Designing a minibinder against a LytR family regulator

How does a small protein grip a surface that mixes long, charged side chains with small serines and a few nonpolar groups? Polar atoms must give up water to meet a partner, and the partner has to repay that cost. This is the problem posed by a site on a LytR family transcriptional regulator from Lactobacillaceae.

The target sequence, possibly a single domain: MKVRVEIDDSLTDKEIVIKAPKYDAEVAQLYDAISRQSAKVQSLVFYKGDSEYYLSLDDVLFFETVDRQVHAHTVANEYAIHHRLYELEMMLTGQFMRISKSAIINLGNVFSLTRSVSSVVVKFKNSSKQVYVSRRYYKPLKDRLERRG

The starting binder, 94 residues long: MKELTKEQVIELMKIWNGIDKDFSSQSEQDNYFYETVIKMFDAPLAFAIKVYDVFLEFFDGLEPKGLSEKEVVDKAYELVKKAYDKYKELEKLQ

Computed backbone of the complex, before any changes:
Amino acid sequence: MKVRVEIDDSLTDKEIVIKAPKYDAEVAQLYDAISRQSAKVQSLVFYKGDSEYYLSLDDVLFFETVDRQVHAHTVANEYAIHHRLYELEMMLTGQFMRISKSAIINLGNVFSLTRSVSSVVVKFKNSSKQVYVSRRYYKPLKDRLERRG
Amino acid sequence: MKELTKEQVIELMKIWNGIDKDFSSQSEQDNYFYETVIKMFDAPLAFAIKVYDVFLEFFDGLEPKGLSEKEVVDKAYELVKKAYDKYKELEKLQ
Repeated sequence: MKVRVEIDDSLTDKEIVIKAPKYDAEVAQLYDAISRQSAKVQSLVFYKGDSEYYLSLDDVLFFETVDRQVHAHTVANEYAIHHRLYELEMMLTGQFMRISKSAIINLGNVFSLTRSVSSVVVKFKNSSKQVYVSRRYYKPLKDRLERRG
Repeated sequence: MKELTKEQVIELMKIWNGIDKDFSSQSEQDNYFYETVIKMFDAPLAFAIKVYDVFLEFFDGLEPKGLSEKEVVDKAYELVKKAYDKYKELEKLQ
């Protein structure tokens, strides 16, 4: 694998380009690693009561919209988020994935993906919390989870 | 003979949620759903589309959240029955 740096004064910000003969597991791993490093969510503020919290995104299980208010869920707690879900989707890359019109999950905290007659549900590590998956997202989600393993 | 059963609704829910069959695309799943409704009720595509829209509103609206499997089946049954009874009434007016 060859690595080089090209300086282009016409650019307003950095670009990273992966050139490969095909998209395979190695390319996917490189893309994921670079995407996590280039994510610029410097301060997502978590609100509970009158307090503001500055939590690690690794501790978030999922974001969910309830009554037009977005909430972030951790194992033990729930916090209000002052962004809309679509804004979070643009800001959060790598380990976060939209899985319905009302939810974004942290793939790193997924314990199980289960289909039943009545629903498709994700459950999270060390938690009884769960999120419903809309059927259009099932195959993309399953593919993402299988690539991690 | 023309009475909607919960077993019919459960079969449609299995297709909707991808139970027992993997689909390669959403288009394939949608077509299979339509074909199943058409055969199940001996009905035109227009009715299958109405049943599809009922399921879309119900499941994408997350109305099953917090409900038991039985409660979800019962609610889905009532919604499909409403559409089915309306379809049968319009069919009689021809």

All structures and binding outcomes here are computed predictions, and none comes from an experiment. Each round changes the baseline, the best binder so far, and is compared with it.

Q: What does Q29K+D30F+G61K+L62P do, with two changes in helix 2 and two in a loop?

A: It brings a large predicted loss, with no reliable placement on the target. In the baseline, Q29 lies against target R135 and D30 forms a salt bridge with it. Removing that acid and adding lysines near target R135 and K101 may cause repulsion, while proline may distort the loop.

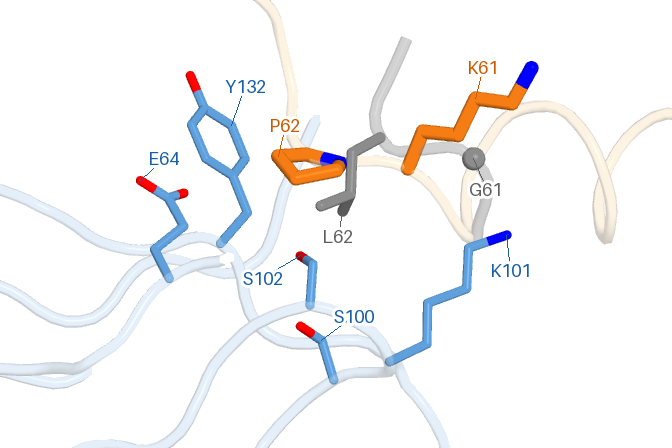
L62P and G61K, overlaid on the earlier pose near target E64, S100, K101, S102 and Y132, with old side chains gray, new ones orange and target residues blue. Each close-up shows one of several predicted models, with close polar atoms joined by dashes; some don't hold up in repeat predictions, and the text doesn't count them.

Q: How does F59I+V72M, in helices 3 and 4, fare?

A: It ranks lower, and its pose is uncertain. Binder V72 rests against target S118, which F59 only grazes. Both positions stay nonpolar, so altered shape is a plausible cause.

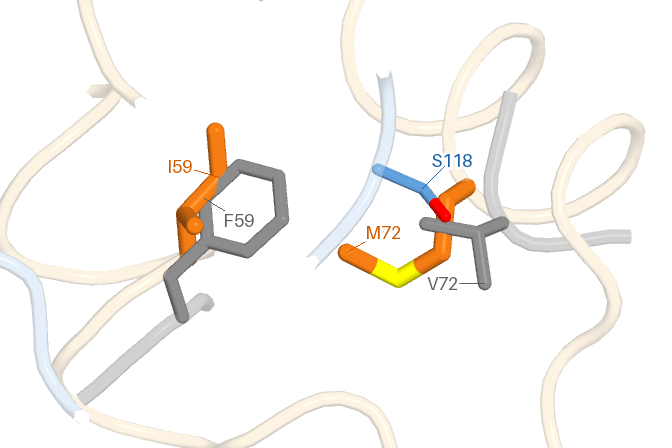
V72M and F59I beside target S118.

Q: What about I10W+G18D, in helix 1 and the following loop?

A: The pair scores far below the baseline and has no dependable pose. Binder I10 hardly reaches target V117, but the backbone of G18 hydrogen-bonds to target R115. An acid might seem to suit arginine, yet glycine may allow a turn that aspartate strains. The bulky tryptophan could also be responsible.

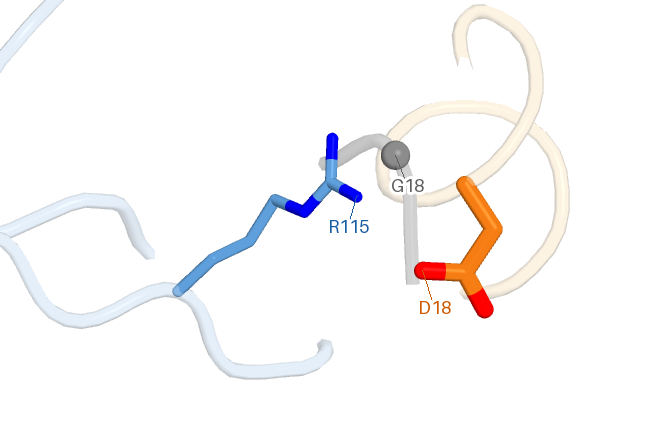
G18D beside target R115.

Q: What follows from N17L+E69Q, in helices 1 and 4?

A: It is predicted to be very damaging, leaving the complex ill-defined. Binder N17 hydrogen-bonds to the backbone of target V117 and fits against S119 and V120, while binder E69 touches target S118. Leucine's side chain cannot make that hydrogen bond, a likely but unisolated cause.

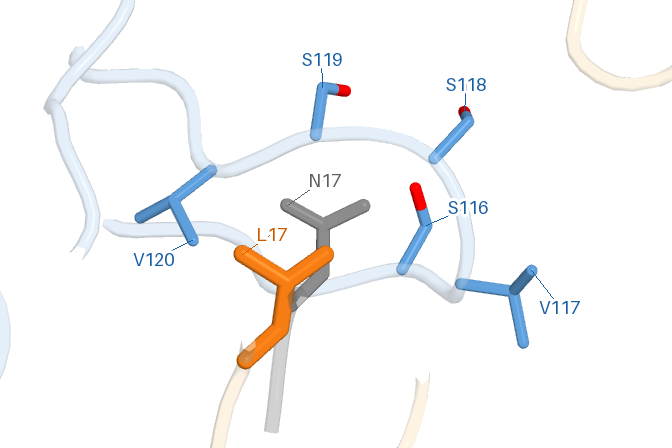
N17L among target S116, V117, S118, S119 and V120.

Q: How does Q29F+P64S, in helix 2 and the loop after helix 3, compare?

A: It ranks higher and becomes the baseline. Binder F29 keeps the contact with target R135, offering a flat ring that can suit arginine's flat end. P64 skims target S118 and Y132, whereas S64 has no stable partner. Elsewhere, binder D60 gains contact with target S134 and a hydrogen bond to the R135 backbone, as binder D30 and Y52 lose their links to R135. Either change could supply the benefit.

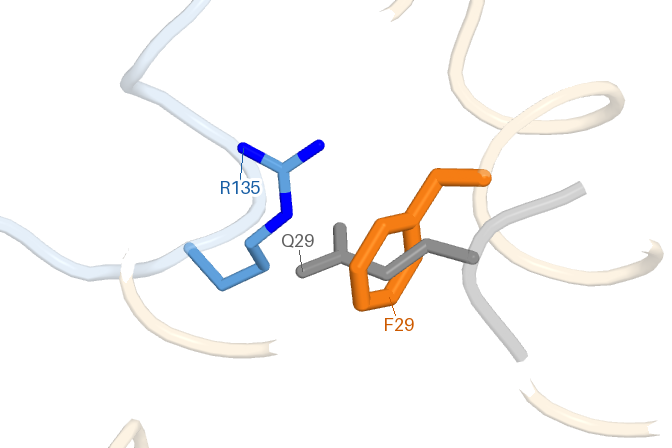
Q29F beside target R135.

Q: What does M13L+D60Q do, in helix 1 and that same loop?

A: It is expected to hurt. Binder L13 touches target V117 as methionine does. Q60, however, lies against target K101, giving up aspartate's contacts with S134 and R135, which suggests that the loop change is the costlier one.

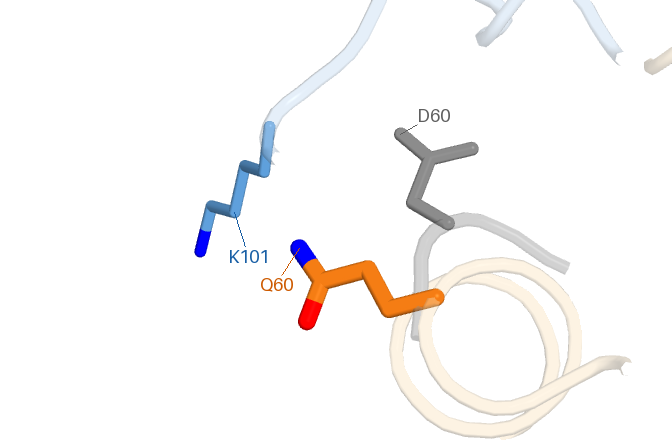
D60Q near target K101, with the old binder overlaid on the new pose.

Q: And M13F+W16A, both in helix 1?

A: The predicted loss is large, and no trustworthy pose emerges. In the baseline, M13 meets target V117 and W16 leans on target R135. Alanine cannot replace that broad ring, and rigid phenylalanine may fit poorly where methionine can bend.

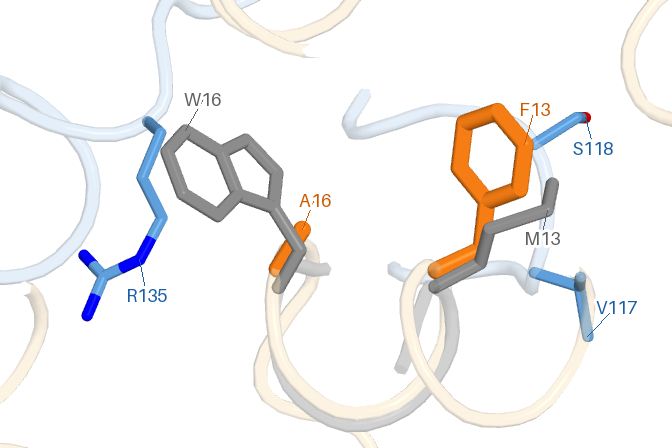
M13F and W16A with target V117, S118 and R135.

Q: Where does L56D+G61Q, in helix 3 and the next loop, rank?

A: It ranks lower. Binder D56 gains a salt bridge to target R136 where leucine has no lasting contact, but Q61 loses glycine's backbone hydrogen bond to target K101. Binder K65 also lets go of target E64 and Y132. The rearranged loop may cost more than the new charge pair returns.

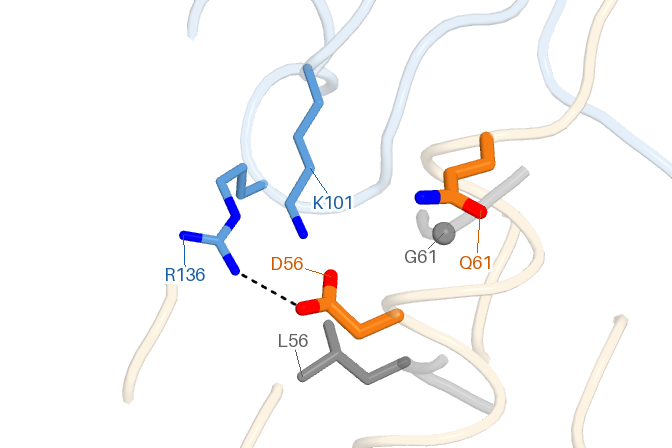
L56D and G61Q with target K101 and R136.

Q: What comes of the loop changes D22S+G61R?

A: They score below the baseline. Binder D22 forms salt bridges with target R115 and K142, while serine merely brushes K142. R61 replaces a backbone hydrogen bond to target K101 with a nearby like charge. Both changes appear ill-suited to a positive surface.

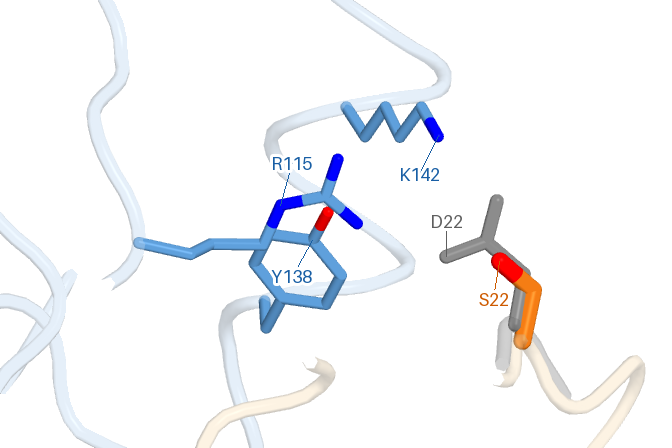
D22S with target R115, Y138 and K142.

Q: How does N17P+Y52F, in helices 1 and 3, turn out?

A: It is expected to hurt badly, and its placement is unreliable. Binder Y52 has no persistent target contact in this baseline, so suspicion falls on N17P. Proline cannot donate asparagine's hydrogen bond to target V117 and may deform the helix.

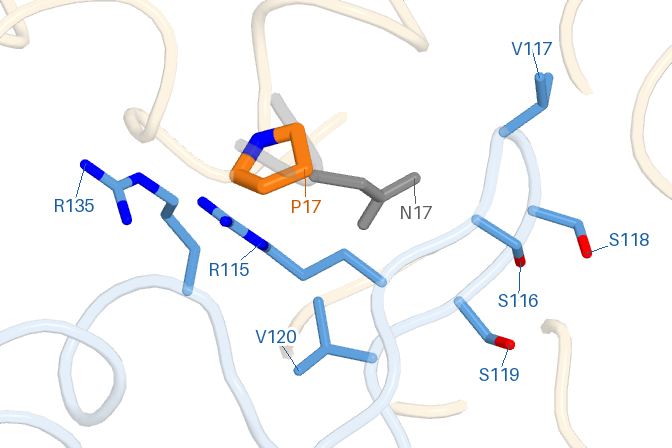
N17P overlaid on the earlier pose, with target R115 through V120 and R135.

Q: What does I19V+Q26E+V72I+V73I do, across a loop and helices 2 and 4?

A: It is predicted to be advantageous and is carried forward. Binder E26 turns a marginal contact into a salt bridge with target R135, and the larger I72 reaches target Y132 as well as S118. V19 keeps target S116 but loses V117, while I73 stays peripheral. The added charge pair and packing plausibly help, though their effects cannot be separated.

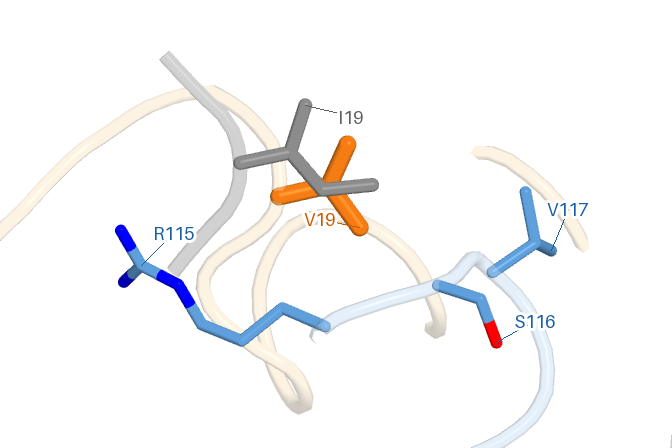
I19V beside target R115, S116 and V117.

Q: What about W16Y+N17F+F29M+S64M, in helices 1 and 2 and a loop?

A: It ranks far lower. Binder Y16 and M29 still touch target R135. F17 spreads along target V117 through V120 but lacks asparagine's hydrogen bond. Binder S64, which in this baseline contacts target F62 and hydrogen-bonds to target E64, gives way to a methionine against target Y132. Nonpolar contact seems a poor substitute for these polar links.

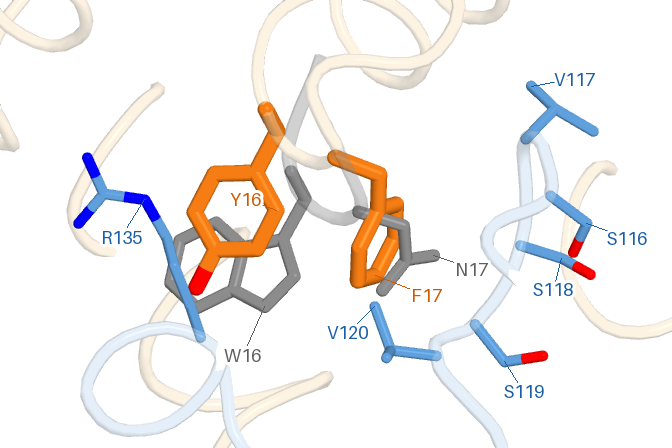
N17F and W16Y with target S116 through V120 and R135.

Q: How does I10V+M13Q+F59Y+I72V, in helices 1, 3 and 4, fare?

A: This set scores far below the baseline. Binder V10 gains contact with target V117, and Y59 hydrogen-bonds to that residue's backbone. However, Q13 loses target S118, and binder V72 and L62 both lose target Y132. Thinner nonpolar packing may outweigh the additions.

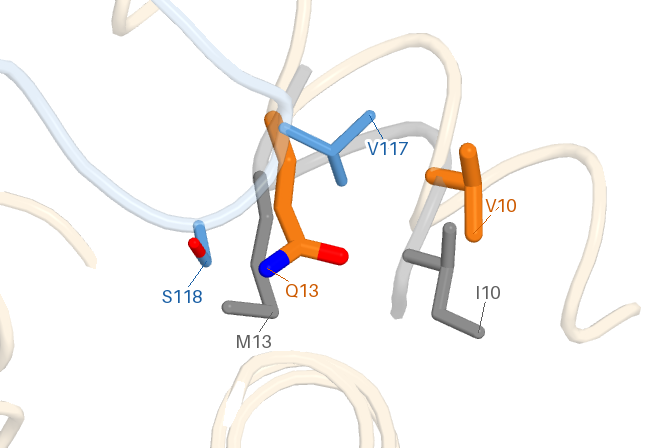
M13Q and I10V beside target V117 and S118.

Q: What happens with I10T+E69K, in helices 1 and 4?

A: A large predicted loss follows. Binder position 10 stays at the fringe of target V117, while position 69 shifts from target S118 to V117. These modest shifts do not explain so large a drop, though reversing a charge near a positive surface could contribute.

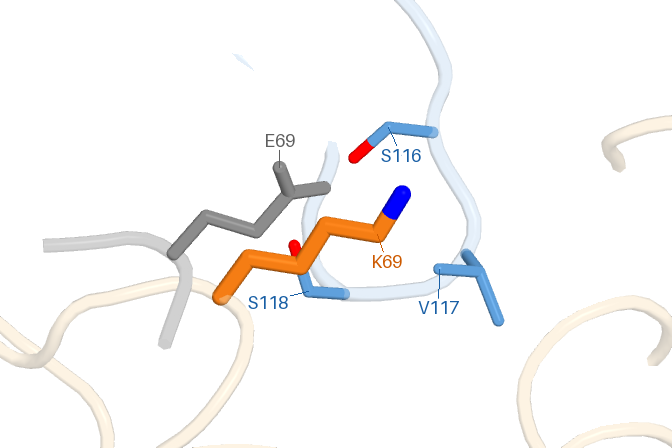
E69K beside target S116, V117 and S118.

Q: Where does L56E+E63P, in helix 3 and the next loop, rank?

A: It scores above the baseline and replaces it. Binder E56 makes a salt bridge with target R136, which leucine cannot. P63 gives up contact with target V66 and only grazes E64 and Y132, but removes an acid from beside target D67. Binder Y52 also regains its hydrogen bond to target R135. Better charge matching at both changed sites is a reasonable explanation.

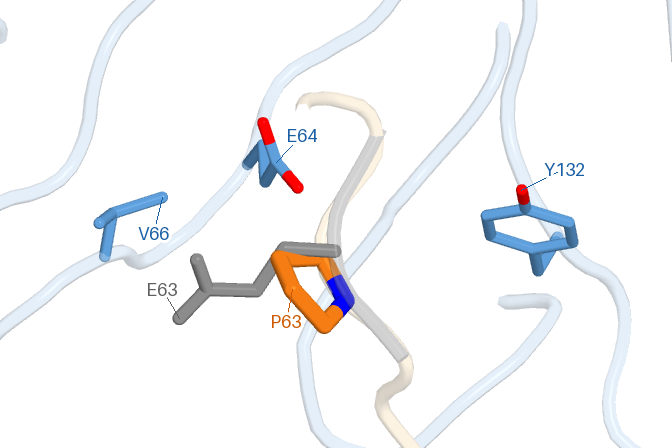
E63P with target E64, V66 and Y132.

Q: What does F29Y+E56Q, in helices 2 and 3, do?

A: It is predicted to be damaging. Binder Y29 still rests on target R135, but neutral Q56 loses the bridge to target R136, and binder D60 and G61 lose hydrogen bonds to target K101 and S102. Binder D30 pairs with R135 again, apparently without making up the difference. This supports an acid at 56, although the tyrosine may share the blame.

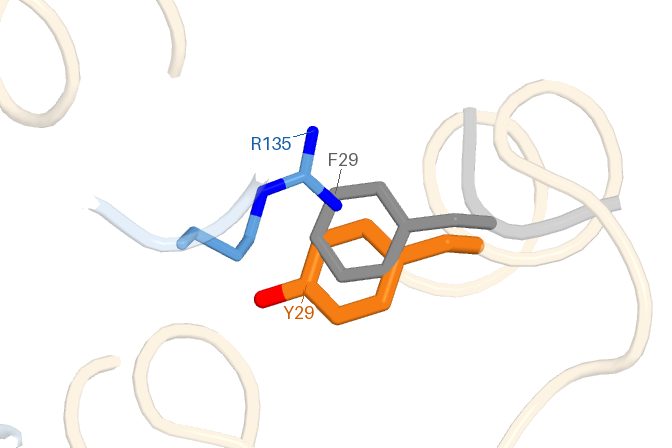
F29Y beside target R135.

The best design comes from round 15, carries I19V+Q26E+Q29F+L56E+E63P+P64S+V72I+V73I, and ranks far above the start with a confidently modelled interface.

Its sequence: MKELTKEQVIELMKIWNGVDKDFSSESEFDNYFYETVIKMFDAPLAFAIKVYDVFEEFFDGLPSKGLSEKEIIDKAYELVKKAYDKYKELEKLQ

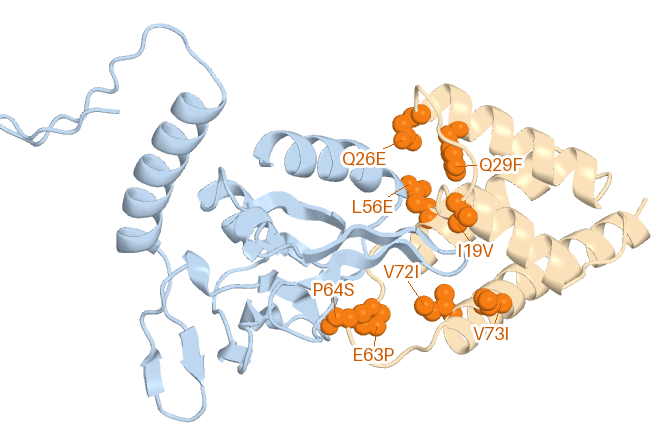
The final complex, with the target pale blue, the binder pale orange and side chains that differ from the start as orange spheres.

The predictions favor a binder that answers the target's arginines with acids: D22 for target R115, E26 for R135 and E56 for R136. Binder aromatics W16, F29 and Y52 also gather around R135. Along target R115 to V120, the favored pattern is a hydrogen-bonding N17, a glycine at 18, nonpolar M13 and I72, and E69 beside target S118. In the binder's loop after helix 3, it is D60 and G61 at target K101 and S102, a nonpolar L62 against target Y132, and a small polar S64 bonded to target E64.

The predictions disfavor new positive charges near the target's basic residues, replacing the loop glycines, stripping away the W16 ring, and trading the N17 hydrogen bond for nonpolar bulk. Because every round combines changes, each preference remains an inference about that position.